# Side-chain changes in a minibinder against a Chloroflexota cupin domain protein

The starting design is a 64-residue minibinder with four helices, set against a cupin domain-containing protein from Chloroflexota.

Target sequence: MAALPRRPFEIKPLETSGRKGADKLSESKVHLHRAADMKVEKSGSAFAALLREKGDEIRRDVFLMLAPEQTASGRLQVGYTIVYPGCTTRGHEHADREEVYYFTKGSGVMGVDGEEYQVTAGDTFYLKPGPFHTTRNTTDFPLECFWITIKVE

Starting binder sequence: DYDENRSRVFFTLYLRIGWAELAAAVRSGDDARLRALLRRHLDNEEDIAQMAADLQRIRPYFRR

The two are predicted to dock like this:
Amino acid sequence: MAALPRRPFEIKPLETSGRKGADKLSESKVHLHRAADMKVEKSGSAFAALLREKGDEIRRDVFLMLAPEQTASGRLQVGYTIVYPGCTTRGHEHADREEVYYFTKGSGVMGVDGEEYQVTAGDTFYLKPGPFHTTRNTTDFPLECFWITIKVE
Amino acid sequence: DYDENRSRVFFTLYLRIGWAELAAAVRSGDDARLRALLRRHLDNEEDIAQMAADLQRIRPYFRR
């Protein structure tokens, strides 16, 4: 099927008090990733994948907010994840990256090499490099977290 | 990218409406209720119709 020439969806502006940013100074001392600019990871977007009938493989949305190549060290990555109700991430491991999660909303279970750890909003969870891990939402509300990974080598 | 835009709009709707209200409207199967909810945040009737259709196609993922 040929790609449809669809215009982008237009959402009404949200009237909020603005926070000044330094967006036009991207090669300077700072990087500001605006919430309005969050991009759902294409391979991880639950919404887009479900519309293409590939949803049995994708159970969460991941938003990449800072890529390693945007950092001085090349080691840091920052993201945000939403695990929808009743869903579990497929799991993965990083042999050379440590990870910190901060849970912002909801509750669920972190699985680490077969061990389970209950987590809820406000919790910080640290994971050393190596263990296979999953995030499971056992509730009727989204489980959301901010996370940072750092290459240890 | 059209899929990136749709996903971003969905995420924004989720943030503004909240899961409880959004999921309930989708789970109900009530198209008029869903469109009324979307109309609070979308002005274009074609966008409203398309987003409602998209959400109904993935309705099983809102069953809780």

Binder helix 1 lies along the target's Phe9 and Ile11 and presents aromatic side chains to target Phe47, Phe63 and Ile82. Helix 2 meets the loop around target Phe141, the end of helix 3 hydrogen-bonds to target Lys12, and helix 4 runs from target Arg7 to Leu50 and Leu51.

Every structure and binding effect described here is computed, not measured. Each mutant is compared with its parent, the best design up to that point, and all mutations are in the binder.

## 1. p.Arg40Met and p.Asn44His

Arg40, in helix 3, makes a backbone hydrogen bond with target Lys12, while the loop residue Asn44 hydrogen-bonds to target Arg7. In predicted binding, mutant and parent tie, and the parent stays.

Met40 only grazes Lys12, and His44 turns to target Glu10, packing against it and forming a hydrogen bond. The new contacts may compensate for the old.

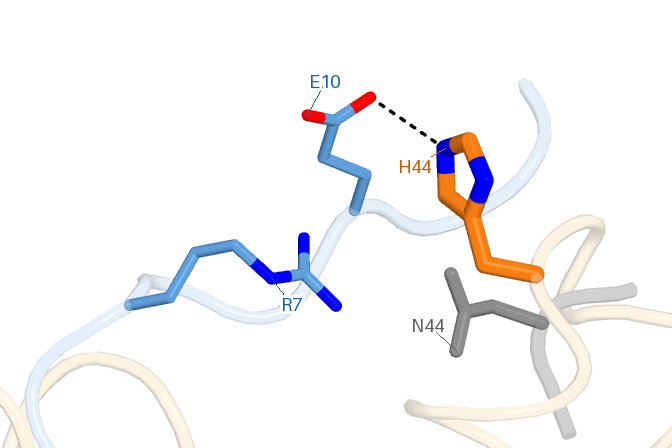
p.Asn44His near target Arg7 and Glu10, with the old side chain gray, the new one orange and target residues blue. These views use one predicted model apiece and draw its polar contacts as dashes; the text goes by what most predictions agree on, which may be fewer bonds.

## 2. p.Trp19Arg and p.Asn44Lys

Trp19, in helix 2, rests against target Tyr84, Pro85, Phe141 and Pro142 and hydrogen-bonds to the backbone of Asp140. Asn44 bonds to target Arg7. With these mutations, binding would probably be compromised, so the parent is kept.

The mutant cannot be placed reliably on the target. Arginine may be a poor substitute for a ring among aromatic residues and prolines, and lysine could repel Arg7, but the effects cannot be separated.

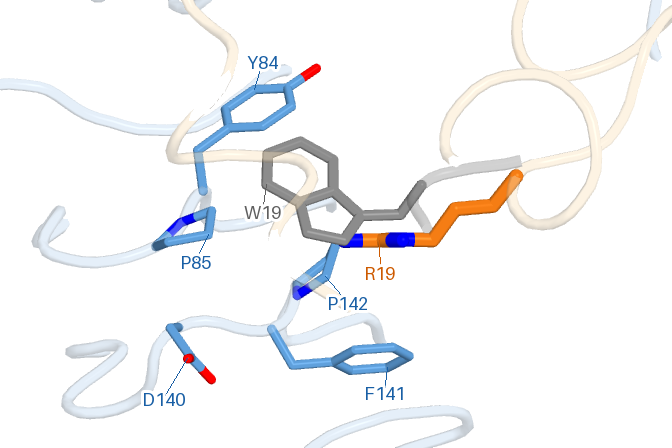
p.Trp19Arg with target Tyr84, Pro85, Asp140, Phe141 and Pro142.

## 3. p.Tyr2Lys and p.Leu13Val

In helix 1, Tyr2 contacts target Arg6 and Phe9, and Leu13 contacts target Ile11. Carrying both mutations, the binder is expected to attach about as firmly as the parent, which remains in place.

Lys2 merely brushes target Pro5, Arg6 and Arg7, and Val13 hardly reaches Ile11. The original contacts seem dispensable, although a new one between binder Phe11 and target Tyr80 may offset their loss.

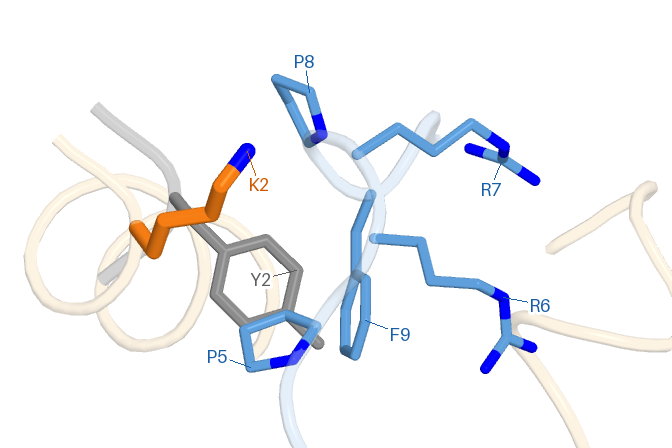
p.Tyr2Lys beside the target segment from Pro5 to Phe9.

## 4. p.Asp1Ser and p.Arg16Gln

The terminal Asp1 forms a salt bridge with target Lys42. Arg16, in helix 1, lies against target Ile11 and Leu14 and bonds to the backbone of Lys12. Under these mutations, predicted binding is essentially unaffected, and the parent stands.

Ser1 has no lasting partner, and Gln16 keeps only a faint contact with Leu14. Polar interactions that compete with water often yield little net gain, which may apply here.

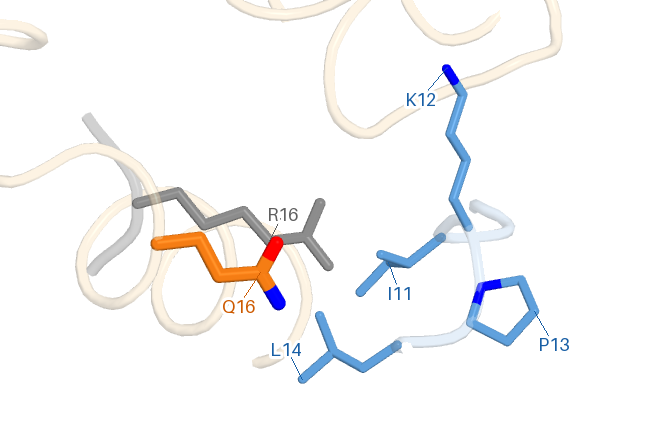
p.Arg16Gln with target Ile11, Lys12, Pro13 and Leu14.

## 5. p.Asp43Glu and p.Tyr61Leu

The loop residue Asp43 packs and forms a salt bridge with target Lys12, while Tyr61, in helix 4, touches target Leu50. The modeled complex suggests that the pair tightens binding, and this mutant becomes the parent.

Glu43 stays against Lys12 but loses the salt bridge. Leu61 contacts both Leu50 and target Tyr84, and binder Arg63 gains a salt bridge with target Asp140. Leucine may fit this nonpolar patch better, though neither mutation is tested alone.

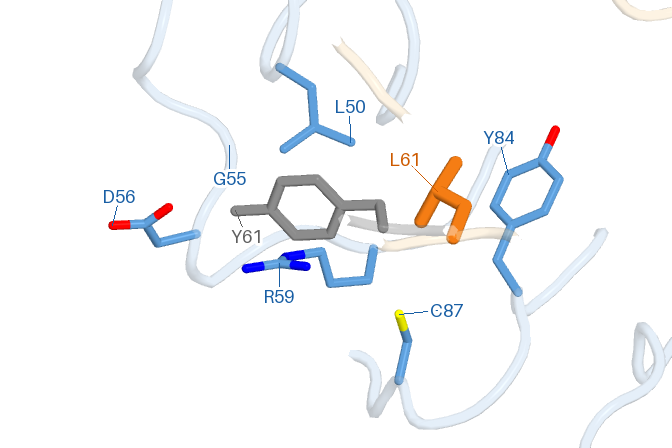
p.Tyr61Leu among target residues including Leu50, Arg59 and Tyr84.

## 6. p.Trp19Tyr

In the current parent, Trp19 covers target Tyr84, Pro85, Phe141 and Pro142. Between p.Trp19Tyr and the parent, the predicted advantage goes to the mutant, which is carried forward.

Tyr19 keeps only Phe141 and Pro142, so additional contact at this position does not explain the gain. Considered alongside the arginine mutant, the result suggests that the site suits an aromatic ring and accommodates a smaller one more easily.

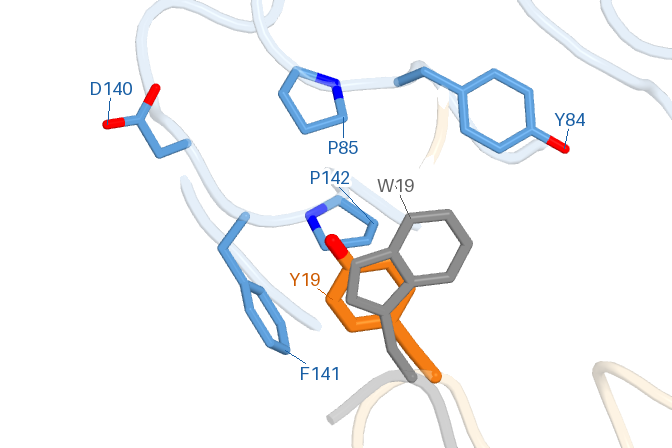
p.Trp19Tyr with target Tyr84, Pro85, Asp140, Phe141 and Pro142.

## 7. p.Arg39Gln

Arg39, in helix 3, hydrogen-bonds through its backbone to target Lys12. If it became glutamine, binding would probably be little changed, and the mutation is not adopted.

Gln39 makes the same bond. A main-chain interaction can survive a change of side chain, which likely explains the tolerance.

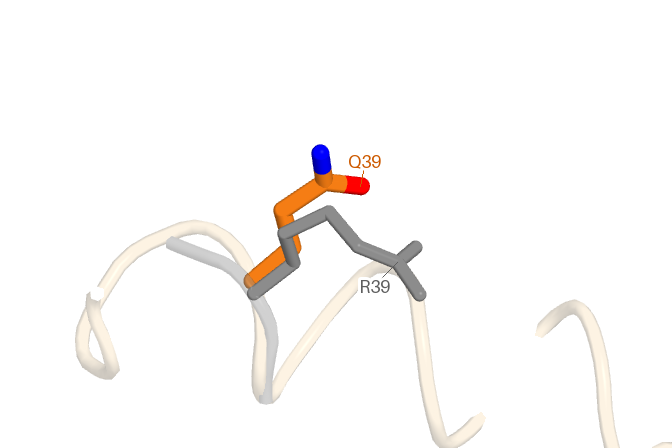
p.Arg39Gln, with no target residue near enough to be drawn.

## 8. p.Ser7Ala and p.Gln50Arg

Ser7, in helix 1, sits against target Val40 and Phe47, and Gln50, in helix 4, against target Phe9. With both mutations, the binder is predicted to hold about as firmly as before, so the parent continues.

Ala7 preserves both contacts, suggesting that the hydroxyl is unnecessary. Arg50 retains Phe9 and bonds to the backbone of target Arg7, but the two positive charges come close, perhaps cancelling the benefit.

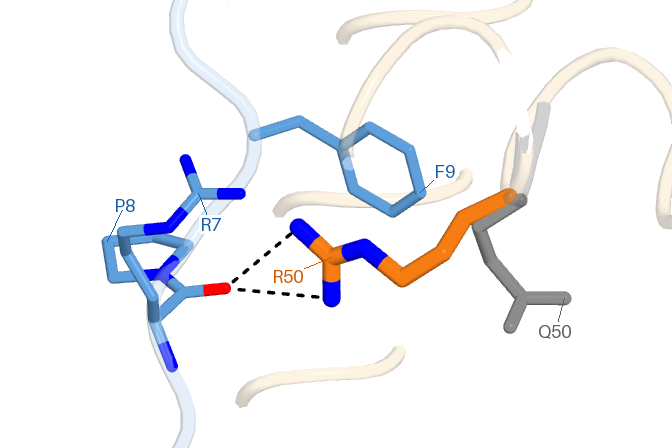
p.Gln50Arg beside target Arg7, Pro8 and Phe9.

## 9. p.Leu13Lys

Leu13, in helix 1, lies against target Ile11. Under p.Leu13Lys, predicted binding is far worse, and the parent is retained.

No dependable pose emerges. Since valine is tolerated with little target contact, the likely problem is a charge in a hydrophobic position, which could disturb either the interface or the binder's own core.

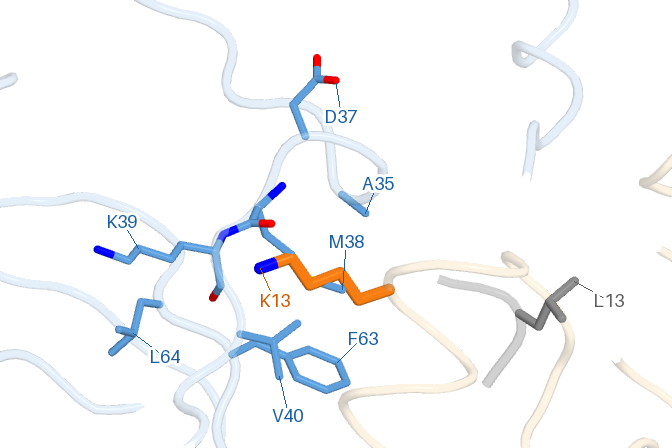
p.Leu13Lys laid onto the parent's pose, with target residues including Ala35, Met38, Val40 and Phe63.

## 10. p.Leu15Met, p.Ala20Arg and p.Gln50Arg

Leu15, in helix 1, touches target Phe63; Ala20, in helix 2, has no stable target contact; and Gln50 touches target Phe9. Modeling suggests that together these mutations strengthen binding, and all three pass into the new parent.

Met15 contacts target Tyr80 instead, and Arg20 lies against target Phe141, a plausible partner for its long, flat-ended side chain. Arg50 behaves as in mutant 8. That earlier tie points toward positions 15 and 20, without isolating either.

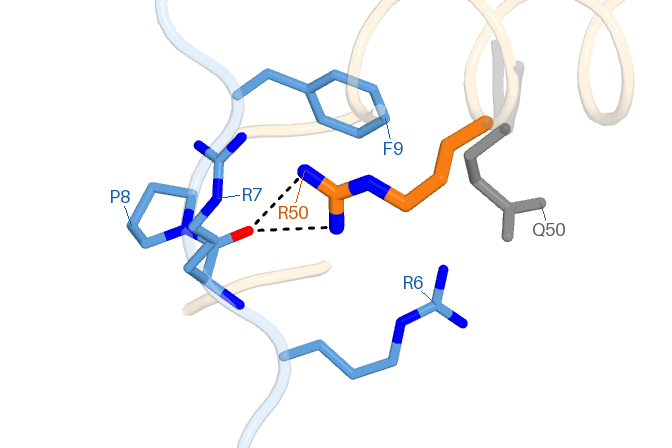
p.Gln50Arg with target Arg6, Arg7, Pro8 and Phe9.

## 11. p.Arg6Tyr and p.Asn44Glu

Binder Arg6, in helix 1, packs against target Phe9, Phe47 and Leu51, and Asn44 hydrogen-bonds to target Arg7. The predicted comparison favors the parent by a wide margin, and both mutations are dropped.

Tyr6 keeps the same neighbors. Glu44 touches Arg7 but approaches the like-charged target Glu10, and binder Arg50 loses its bond to the Arg7 backbone. Charge repulsion, a rigid ring replacing a flexible chain, or both could be responsible.

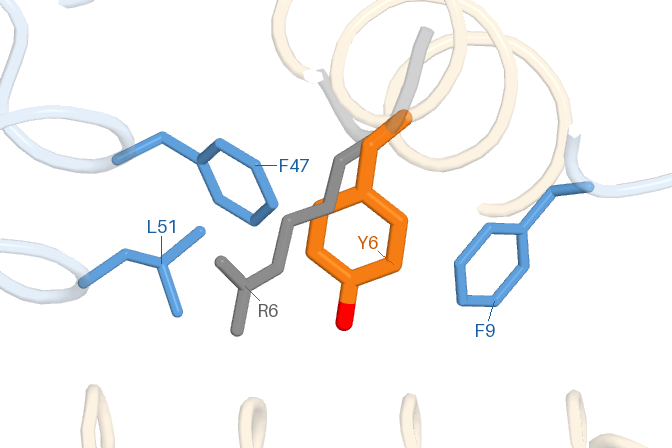
p.Arg6Tyr against target Phe9, Phe47 and Leu51.

## 12. p.Asn44Asp

The parent's Asn44 hydrogen-bonds to target Arg7. Were aspartate substituted, binding would probably stay much the same, so asparagine is kept.

Asp44 forms a salt bridge with Arg7, for no evident gain. Negative charge is therefore tolerated here, suggesting that the loss in mutant 11 arises from glutamate's longer reach or from p.Arg6Tyr.

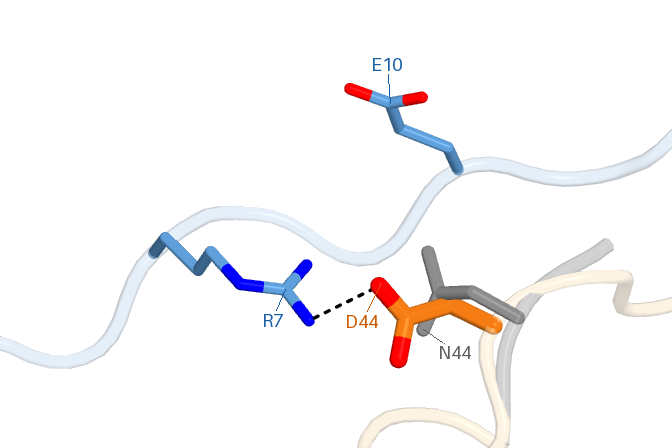
p.Asn44Asp near target Arg7 and Glu10.

## 13. p.Arg8Ile and p.Thr12Ile

Both sites lie in helix 1. Arg8 contacts target Ala36, Asp37 and Met38, Thr12 contacts target Ile11, and each hydrogen-bonds to the Ala36 backbone. Carrying the two isoleucines, the binder is expected to attach more firmly, and the mutant takes over as parent.

Ile8 packs against target Ala36, Met38 and Val40, and Ile12 against target Ile11, Ala35 and Ala36. Covering this nonpolar surface apparently outweighs the lost hydrogen bonds, although the credit belongs to the pair.

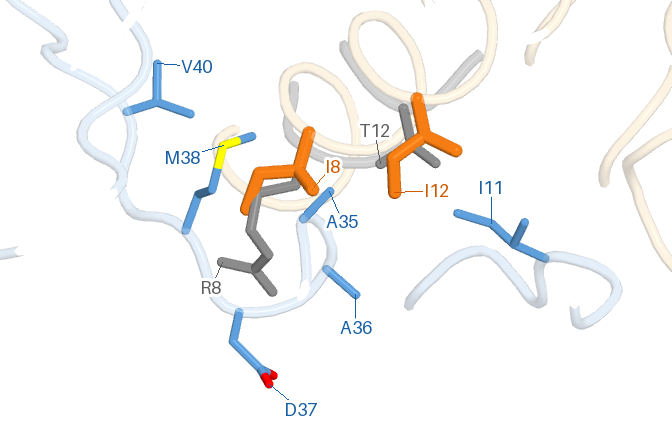
p.Arg8Ile and p.Thr12Ile with target Ile11, Ala35, Ala36, Asp37, Met38 and Val40.

## 14. p.Phe10Leu and p.Arg57His

Phe10, in helix 1, meets target Phe47. Arg57, in helix 4, lies on target Leu51 and forms a salt bridge with Glu53. Under these mutations, computed binding is worse, and the parent is unchanged.

Leu10 still touches Phe47, but binder Arg6 and Ser7 no longer do. His57 loses the salt bridge and only skims target Leu50 and Leu51. Either shorter side chain may leave this target helix less well held.

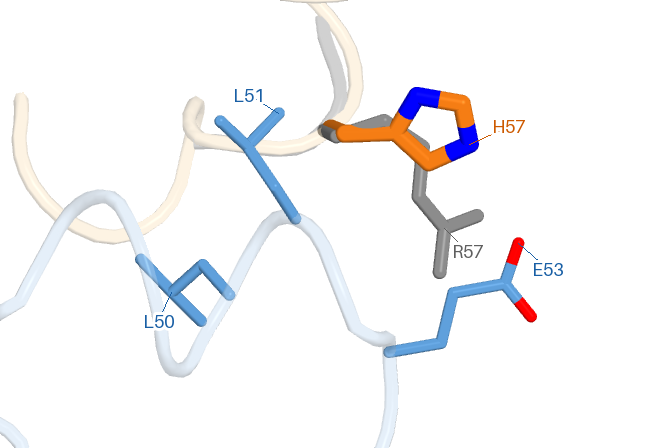
p.Arg57His with target Leu50, Leu51 and Glu53.

## 15. p.Asp3Asn, p.Ile8Leu and p.Glu46Ile

Asp3, in helix 1, grazes target Arg6, and Ile8 contacts target Ala36, Met38 and Val40. Glu46, in helix 4, forms a salt bridge with target Arg7. The modeled complex indicates looser binding, so none of these mutations is retained.

Asn3 and Ile46 have no persistent target contacts, Leu8 loses Ala36, and binder Glu43 separates from target Glu10. Removing acids near target arginines and changing the branching at position 8 are both plausible causes.

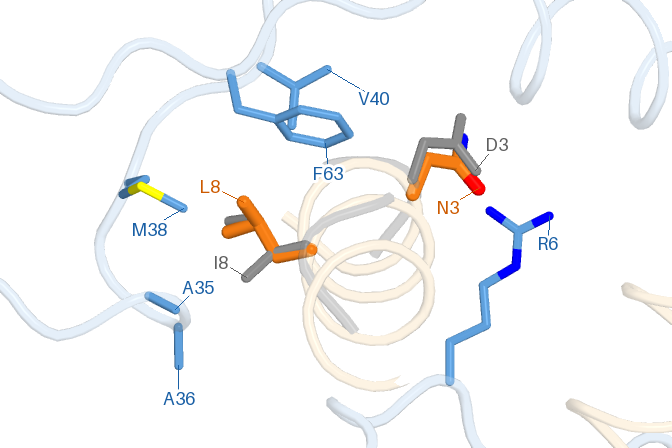
p.Ile8Leu and p.Asp3Asn with target residues including Arg6, Ala36, Met38 and Val40.

## 16. p.Glu43Ala

The loop residue Glu43 touches target Glu10 and Lys12 and shares a backbone-to-backbone hydrogen bond with Glu10. Predicted binding is about even between mutant and parent, and the parent stays.

Ala43 loses Lys12 but preserves both interactions with Glu10. The main chain seems to matter most here, indirectly pointing to p.Tyr61Leu as the useful change in mutant 5.

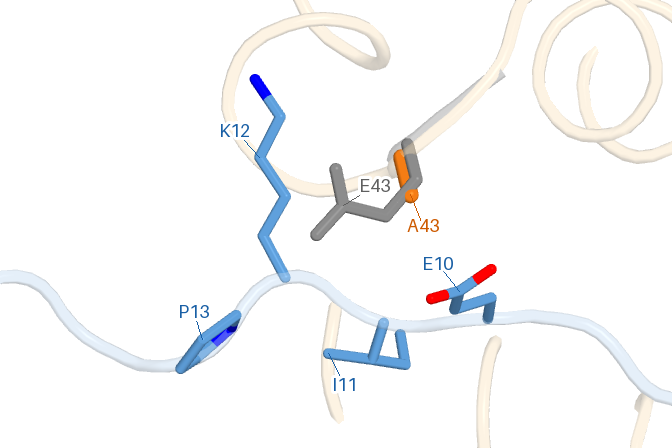
p.Glu43Ala beside target Glu10, Ile11, Lys12 and Pro13.

## The resulting design and the target's preferences

The best design overall is mutant 13, which has a confidently modeled interface and far better predicted binding than the starting design. It carries p.Arg8Ile, p.Thr12Ile, p.Leu15Met, p.Trp19Tyr, p.Ala20Arg, p.Asp43Glu, p.Gln50Arg and p.Tyr61Leu.

Final binder sequence: DYDENRSIVFFILYMRIGYRELAAAVRSGDDARLRALLRRHLENEEDIARMAADLQRIRPLFRR

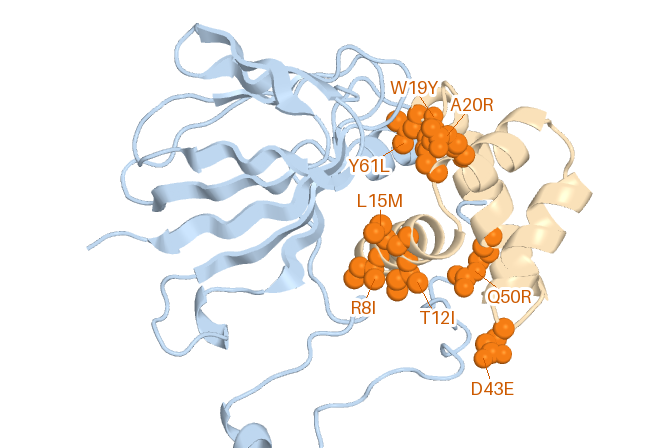
The final complex, with the target pale blue, the binder pale orange and side chains that differ from the start as orange spheres.

The predictions favor a largely nonpolar face on binder helix 1. Ile8 and Ile12 cover target Ile11, Ala35, Ala36, Met38 and Val40, while Phe10 meets target Phe47. Binder Phe11 and Tyr14, never varied, extend this face to target Phe63, Tyr80 and Ile82. At target Phe141, the preferred design presents tyrosine at binder position 19 and arginine at 20; at target Leu50 and Tyr84, it presents leucine at 61.

At the polar margins, the predictions favor keeping binder Glu46 and Asp47 opposite target Arg7, and binder Arg57 opposite target Glu53, though none is tested alone. Binder positions 39 and 43 act mainly through the backbone and tolerate other side chains, while 44 accepts asparagine, aspartate or histidine.

The clearest change to avoid is lysine at binder position 13, where a nonpolar residue is preferred. Arginine at 19, tyrosine at 6, leucine at 8 or 10, histidine at 57, isoleucine at 46, asparagine at 3, and lysine or glutamate at 44 also warrant caution, although each appears only in combinations predicted to weaken binding.